The target is a type II haloacid dehalogenase from Alicyclobacillus: MAAIVFDSYGTLFDIDALVPPIAECTGVATHEAKRIALSWRRQQLDYAWNSVLMNRFMDFDKVTEAALRFALCDAGLDEDQVQTVVPTLVQAHQTLPLFDDVRPTLATLSAQHKLLMLSNGTFRSLQTLTNTQGILFDFDYILSTEPIRTYKPARAAYQLVLDTLACEKSEVVYVSGNHWDVTGAKAFGFKAYWLNRTGRAADVIPPTPDGQITSLHALVELL

The starting binder is a 64-residue miniprotein: MIYIPLPKIPEGLPPAYLVVEKKDTSVFVKSIEAKNGRPFTVEEKYRYFNLNEDFILDELERLL

The site on the target combines a helical surface, including F123, R124, Q127, N131, L136 and F137, with a strand bearing Y141, I142 and L143 and a neighboring helix bearing D163 and T164. The binder meets it with its second and third strands and its helix. All structures and outcomes here are computed: a prediction of the interface judges each design, and nothing is measured in an assay. Each design makes one or two swaps in the reference, the best binder so far, and is compared with it.

## Design 1: Y46→L

With Y46→L in the binder's helix, the modelled interface is about as good as before. The tyrosine lies against the target's N131, G134, L136 and F137 and hydrogen bonds to the backbone from G134 to F137. Leucine gives up those bonds and the L136 contact but keeps the rest, while the binder's E53 gains a hydrogen bond to the target's T128. The tyrosine's bonds thus seem dispensable in this setting. The starting binder remains the reference.

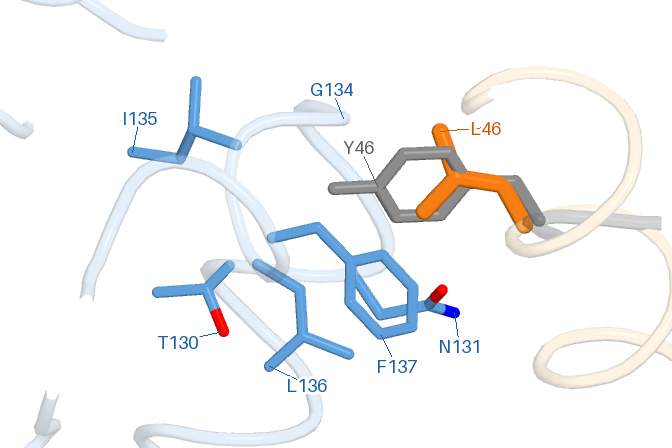
Y46→L beside N131 and G134 to F137, with the old side chain in gray, the new one in orange and target residues in blue. Here and below, any dashes link polar atoms that lie close in one sampled model; the description keeps to bonds found in a majority of the models.

## Design 2: D24→S and E53→S

Together, D24→S and E53→S give a better predicted binder. In the loop between the binder's strands, D24 has no lasting contact, whereas serine brushes the target's D163 and T164. In the helix, serine loses the light touch of E53 on the target's T128 and N131. Removing a negative charge near D163 may ease repulsion, but neither swap is tested alone. Both enter the reference.

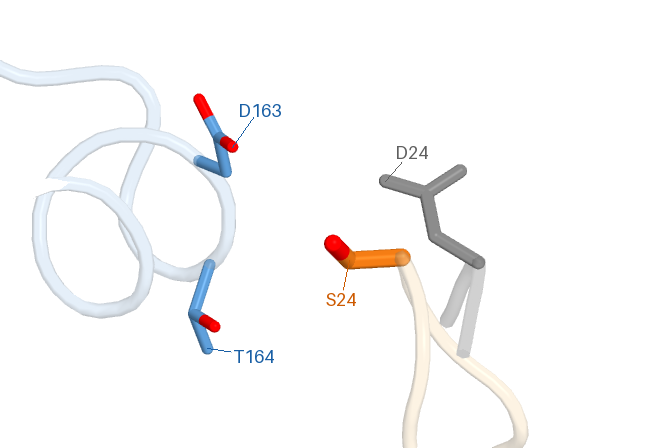
D24→S near the target's D163 and T164.

## Design 3: F40→L

F40→L leaves predicted binding essentially unchanged. This loop position makes no sustained contact with the target as either residue, so the smaller hydrophobic side chain has no interaction to lose. The reference keeps F40.

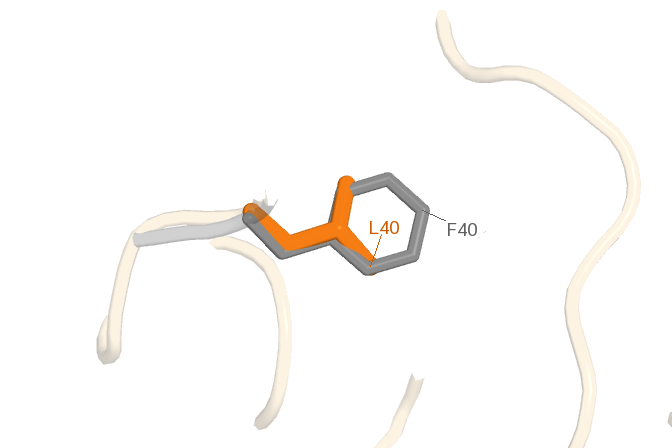
F40→L, with no target residue close enough to draw.

## Design 4: N36→D

The modelled interface holds level with N36→D. The swap adds a negative charge to a binder loop, but neither the amide nor the carboxylate engages the target. It is not carried forward.

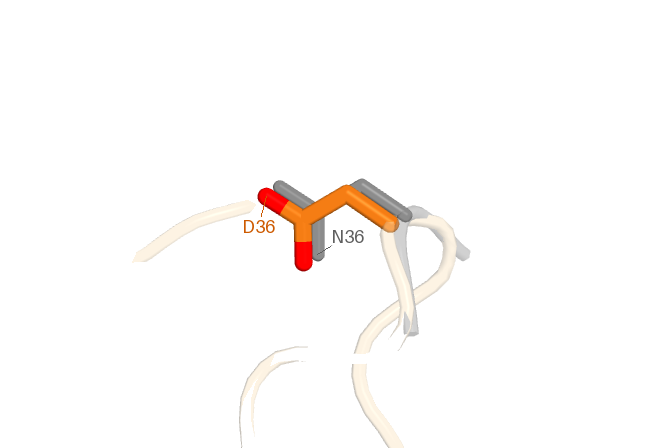
N36→D, with no target residue within drawing range.

## Design 5: K30→E and L60→Q

Combining K30→E and L60→Q is predicted to impair binding severely. K30, on the third strand, hydrogen bonds to the backbone of the target's D140; glutamate loses that bond and brings a like charge toward the aspartate. In the helix, L60 rests on the target's F123 and Q127. Glutamine still meets F123 and hydrogen bonds to Q127, but is a more polar neighbor for an aromatic ring. The binder's K23 and V27 also lose contacts. Either swap could be responsible, and both are dropped.

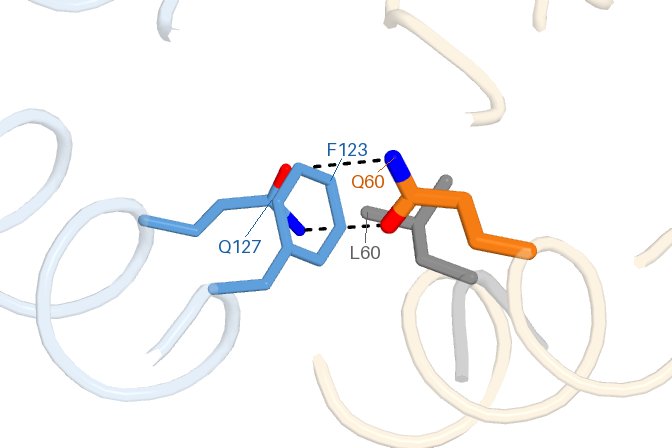
L60→Q beside the target's F123 and Q127.

## Design 6: E21→A and S31→N

The pair E21→A and S31→N makes a poorer predicted binder. On the second strand, alanine loses the glutamate's glancing contact with the target's Y141. On the third, asparagine skims the target's F137 much as serine does. The binder's E61 also nestles less against the target's R124. These small changes do not clearly explain the decline, and the reference stands.

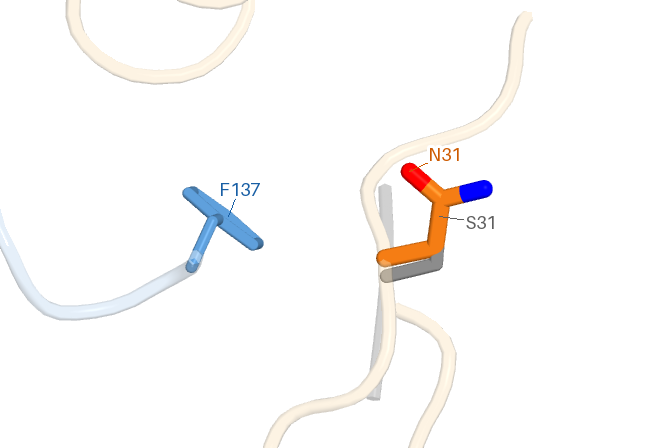
S31→N next to the target's F137.

## Design 7: S24→L

With S24→L, the modelled interface deteriorates. Serine only grazes the target's D163 and T164, while leucine presses against D163. More contact is not necessarily useful: a hydrocarbon side chain offers a carboxylate no hydrogen bond and may screen it from water. S24 stays.

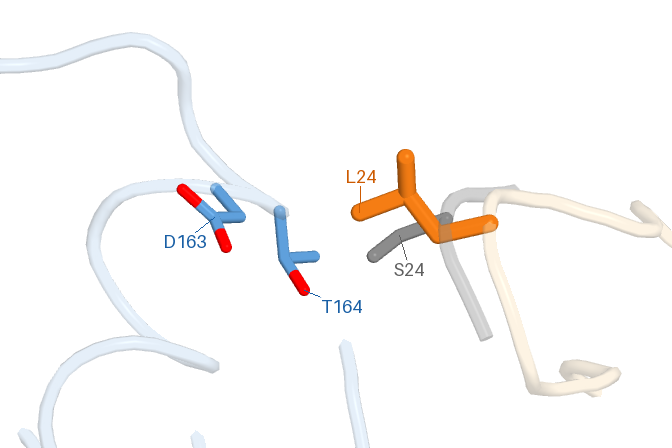
S24→L beside the target's D163 and T164.

## Design 8: F28→T

F28→T is predicted to impair binding. From the third strand, the phenyl ring spreads over the target's Y141, I142, L143 and T164. Threonine reaches only Y141, and the binder's K23 loses its hydrogen bond to that tyrosine. A short, partly polar side chain probably leaves too much of this largely hydrophobic patch uncovered, and the reference retains F28.

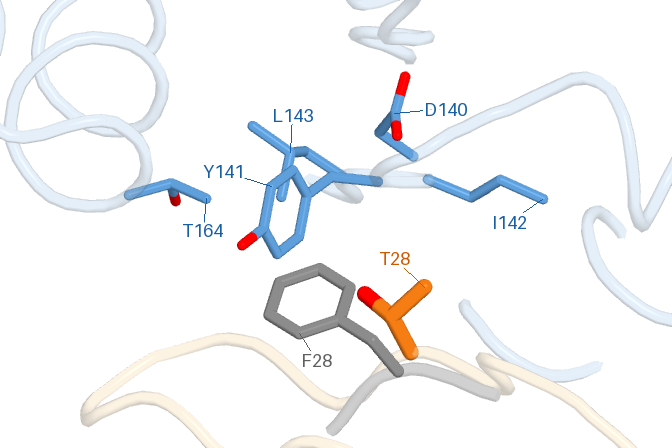
F28→T against the target's Y141, I142, L143 and T164.

## Design 9: I9→V and S53→E

The modelled interface improves with I9→V and S53→E. Position 9 lies in a loop and engages the target as neither residue. Glutamate at 53 restores the starting side chain and its faint contact with the target's T128 and N131. The contacts say little about the gain, and since position 53 has now changed in both directions in improved designs, each time with a partner swap, its own preference is unresolved. This design becomes the reference.

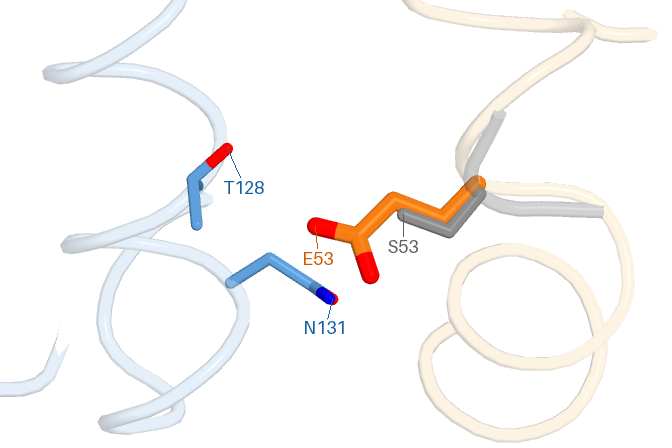
S53→E near the target's T128 and N131.

## Design 10: V27→S

V27→S yields a much poorer predicted binder. Valine, on the third strand, sits against the target's F123, which serine hardly reaches. The binder's K23 also loses its hydrogen bond to the target's Y141, and its L64 leaves the target's P147. Valine is both hydrophobic and well suited to strands, so it may support the local fold as well as the contact. The swap is discarded.

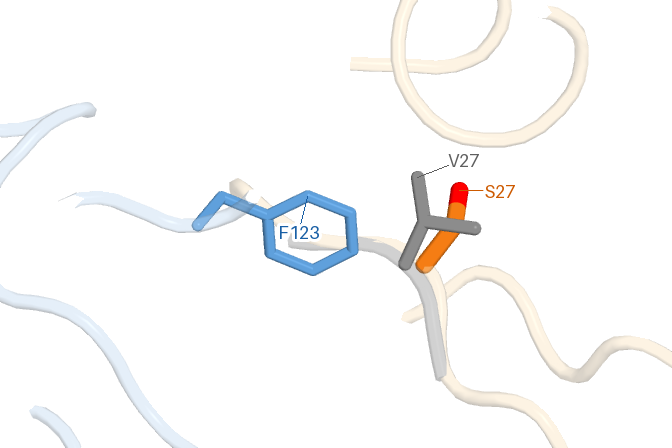
V27→S beside the target's F123.

## Design 11: V29→T

Predicted binding is impaired by V29→T, also on the third strand. Threonine has nearly the shape of valine, keeps its contacts with the target's L136 and F137, and adds a hydrogen bond to Q127. Elsewhere, the binder's T25 loses touch with the target's I148. The new bond may not repay the cost of placing a hydroxyl among nonpolar side chains. V29 is kept.

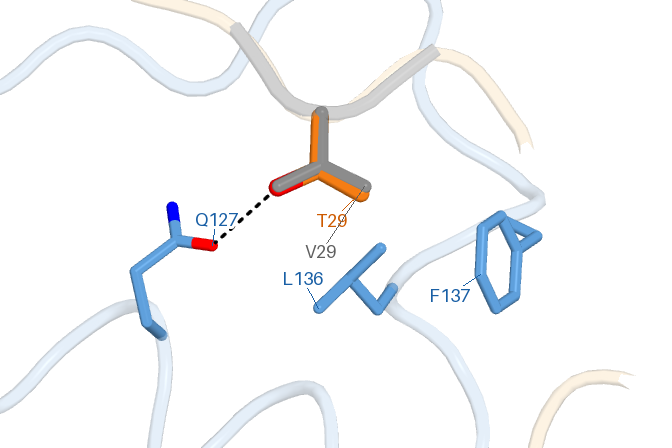
V29→T among the target's Q127, L136 and F137.

## Design 12: S26→G

S26→G is predicted to improve binding. At the start of the third strand, serine just brushes the target's F123, and glycine makes no lasting contact. The larger change is next door: the binder's T25 leaves the target's I148, settles against L160 and D163, and hydrogen bonds to T164. Glycine's backbone freedom plausibly lets the turn adopt this position, outweighing the loss of the hydrogen bond from the binder's K23 to the target's Y141. G26 joins the reference.

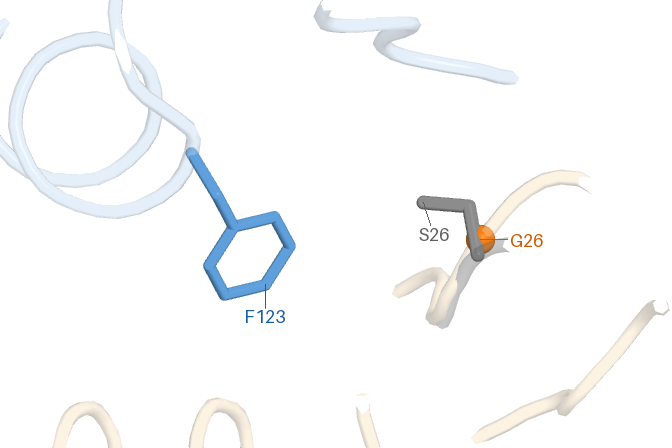
S26→G near the target's F123.

## Design 13: N50→E and L57→Y

The modelled interface deteriorates sharply with the helix swaps N50→E and L57→Y. N50 hydrogen bonds to the target's N131, and glutamate loses that link. Tyrosine keeps the leucine's contacts with the target's R124 and Q127 and adds a hydrogen bond to T128, but the salt bridge from the binder's D58 to R124 disappears, and E61 and L64 lose contacts too. The bulkier ring may displace the helix, though the swaps cannot be separated. Neither is kept.

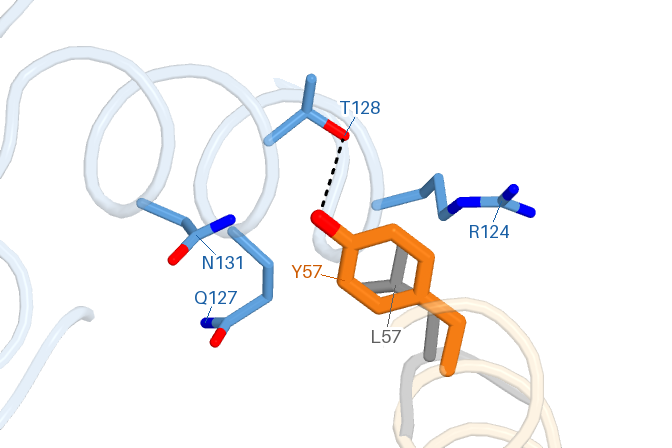
L57→Y among the target's R124, Q127, T128 and N131.

## Design 14: Y46→Q and E61→F

A poorer predicted binder results from Y46→Q with E61→F. Glutamine touches the target's G134 and hydrogen bonds to the backbone of N131, but abandons L136, F137 and the tyrosine's backbone bonds. E61 lies against the target's F123 and R124 and forms a salt bridge with the arginine, whereas phenylalanine only skims them. Lost nonpolar contact and lost charge pairing are both plausible causes. The reference is unchanged.

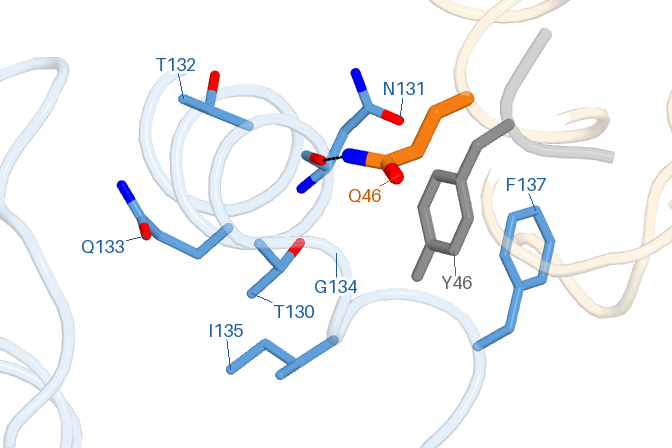
Y46→Q beside the target's N131, G134 and F137.

## Design 15: V27→Y and V29→W

Introducing V27→Y and V29→W is predicted to impair binding greatly. V27 only grazes the target's F123 in this reference, and tyrosine loses even that. Tryptophan meets the target's L136 and F137 as valine does, but the binder's F28 loses I142 and its I32 loses F137. The large rings probably keep the strand from seating closely, and both valines stay.

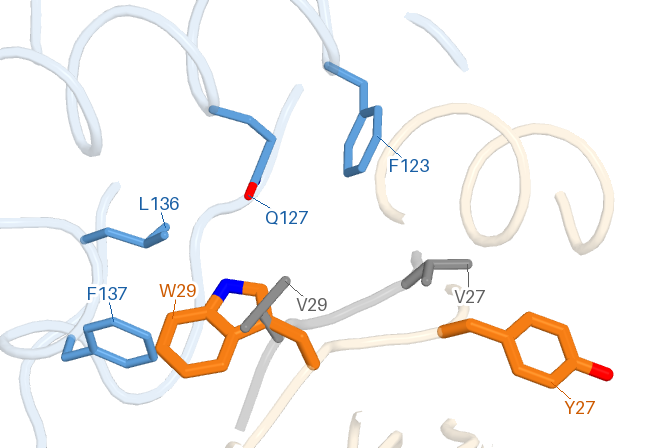
V27→Y and V29→W with the target's F123, Q127, L136 and F137.

## Design 16: I32→E

With I32→E, the modelled interface deteriorates markedly. Isoleucine, on the third strand, lies against the ring of the target's F137, and glutamate scarcely touches it. Trading a hydrophobic contact for a charge with no evident partner likely accounts for the loss. I32 remains.

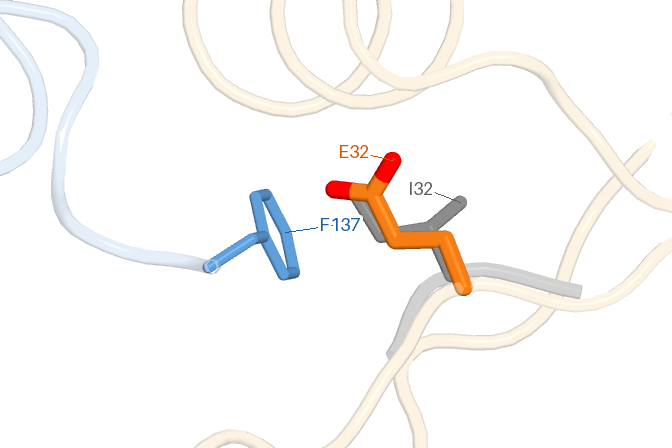
I32→E next to the target's F137.

## Design 17: K23→H and V29→W

K23→H and V29→W make a far poorer predicted binder. On the second strand, lysine lies along the target's Y141 and T164 and hydrogen bonds to the T164 backbone; the shorter histidine retains only Y141. Tryptophan keeps the contacts with the target's L136 and F137 and bonds to Q127, but the binder's I32 again parts from F137. That recurrence suggests crowding by W29, although it is never tested alone. Both swaps are dropped.

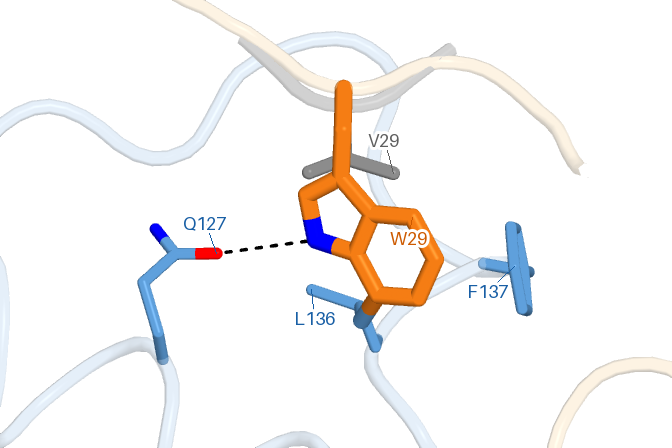
V29→W among the target's Q127, L136 and F137.

## Design 18: I32→L and Y46→F

The modelled interface deteriorates with I32→L and Y46→F. Leucine still meets the target's F137. Phenylalanine preserves the tyrosine's contacts with the target's N131, G134, L136 and F137 but loses its backbone hydrogen bonds. Since Y46→L loses those bonds at no evident cost in the starting binder, they are not a sufficient explanation, and leucine's different branching at 32 may matter. The reference keeps I32 and Y46.

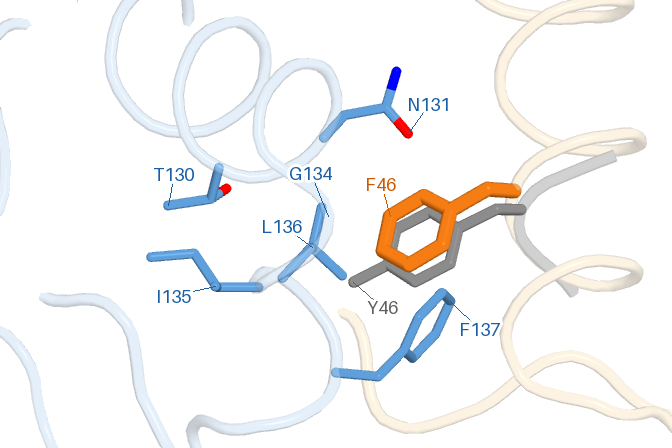
Y46→F beside the target's N131 and G134 to F137.

## What the target favors

The best binder overall is design 12: MIYIPLPKVPEGLPPAYLVVEKKSTGVFVKSIEAKNGRPFTVEEKYRYFNLNEDFILDELERLL

It carries I9→V, D24→S and S26→G, with E53 restored. Its interface is predicted with confidence, and it is a much better predicted binder than the starting sequence.

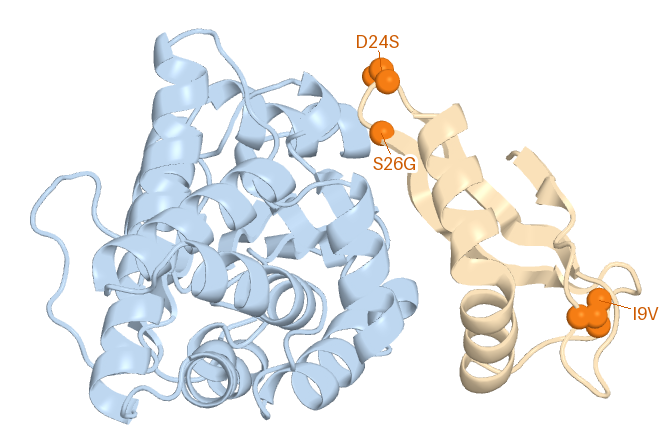
The final complex, with the target in pale blue, the binder in pale orange and side chains that differ from the start as orange spheres.

The predictions favor a hydrophobic third strand in the binder: a broad ring at 28 over the target's Y141, I142 and L143, valine at 27 near F123, valine at 29 against L136 and F137, and isoleucine at 32 on F137. Polar swaps at each of these positions are unfavorable, as are designs with large aromatics at 27 or 29. In the preceding turn, they favor glycine at 26, which appears to let T25 meet the target's T164, and serine over leucine at 24 beside D163.

Along the binder's helix, the best model places tyrosine at 46, where leucine is also tolerated in the starting binder, and leucines at 57 and 60 against the target's R124, Q127 and F123. Its polar links run from the binder's K23 and K30 to the target's backbone, from N50 to N131, and from D58 and E61 to R124. These leucines and links are worth preserving, though the evidence comes from paired swaps and D58 is never varied. Loop positions 36 and 40 are indifferent to the swaps tried. Above all, the predictions favor a close nonpolar fit, and discourage trading it for extra bulk or an added hydrogen bond.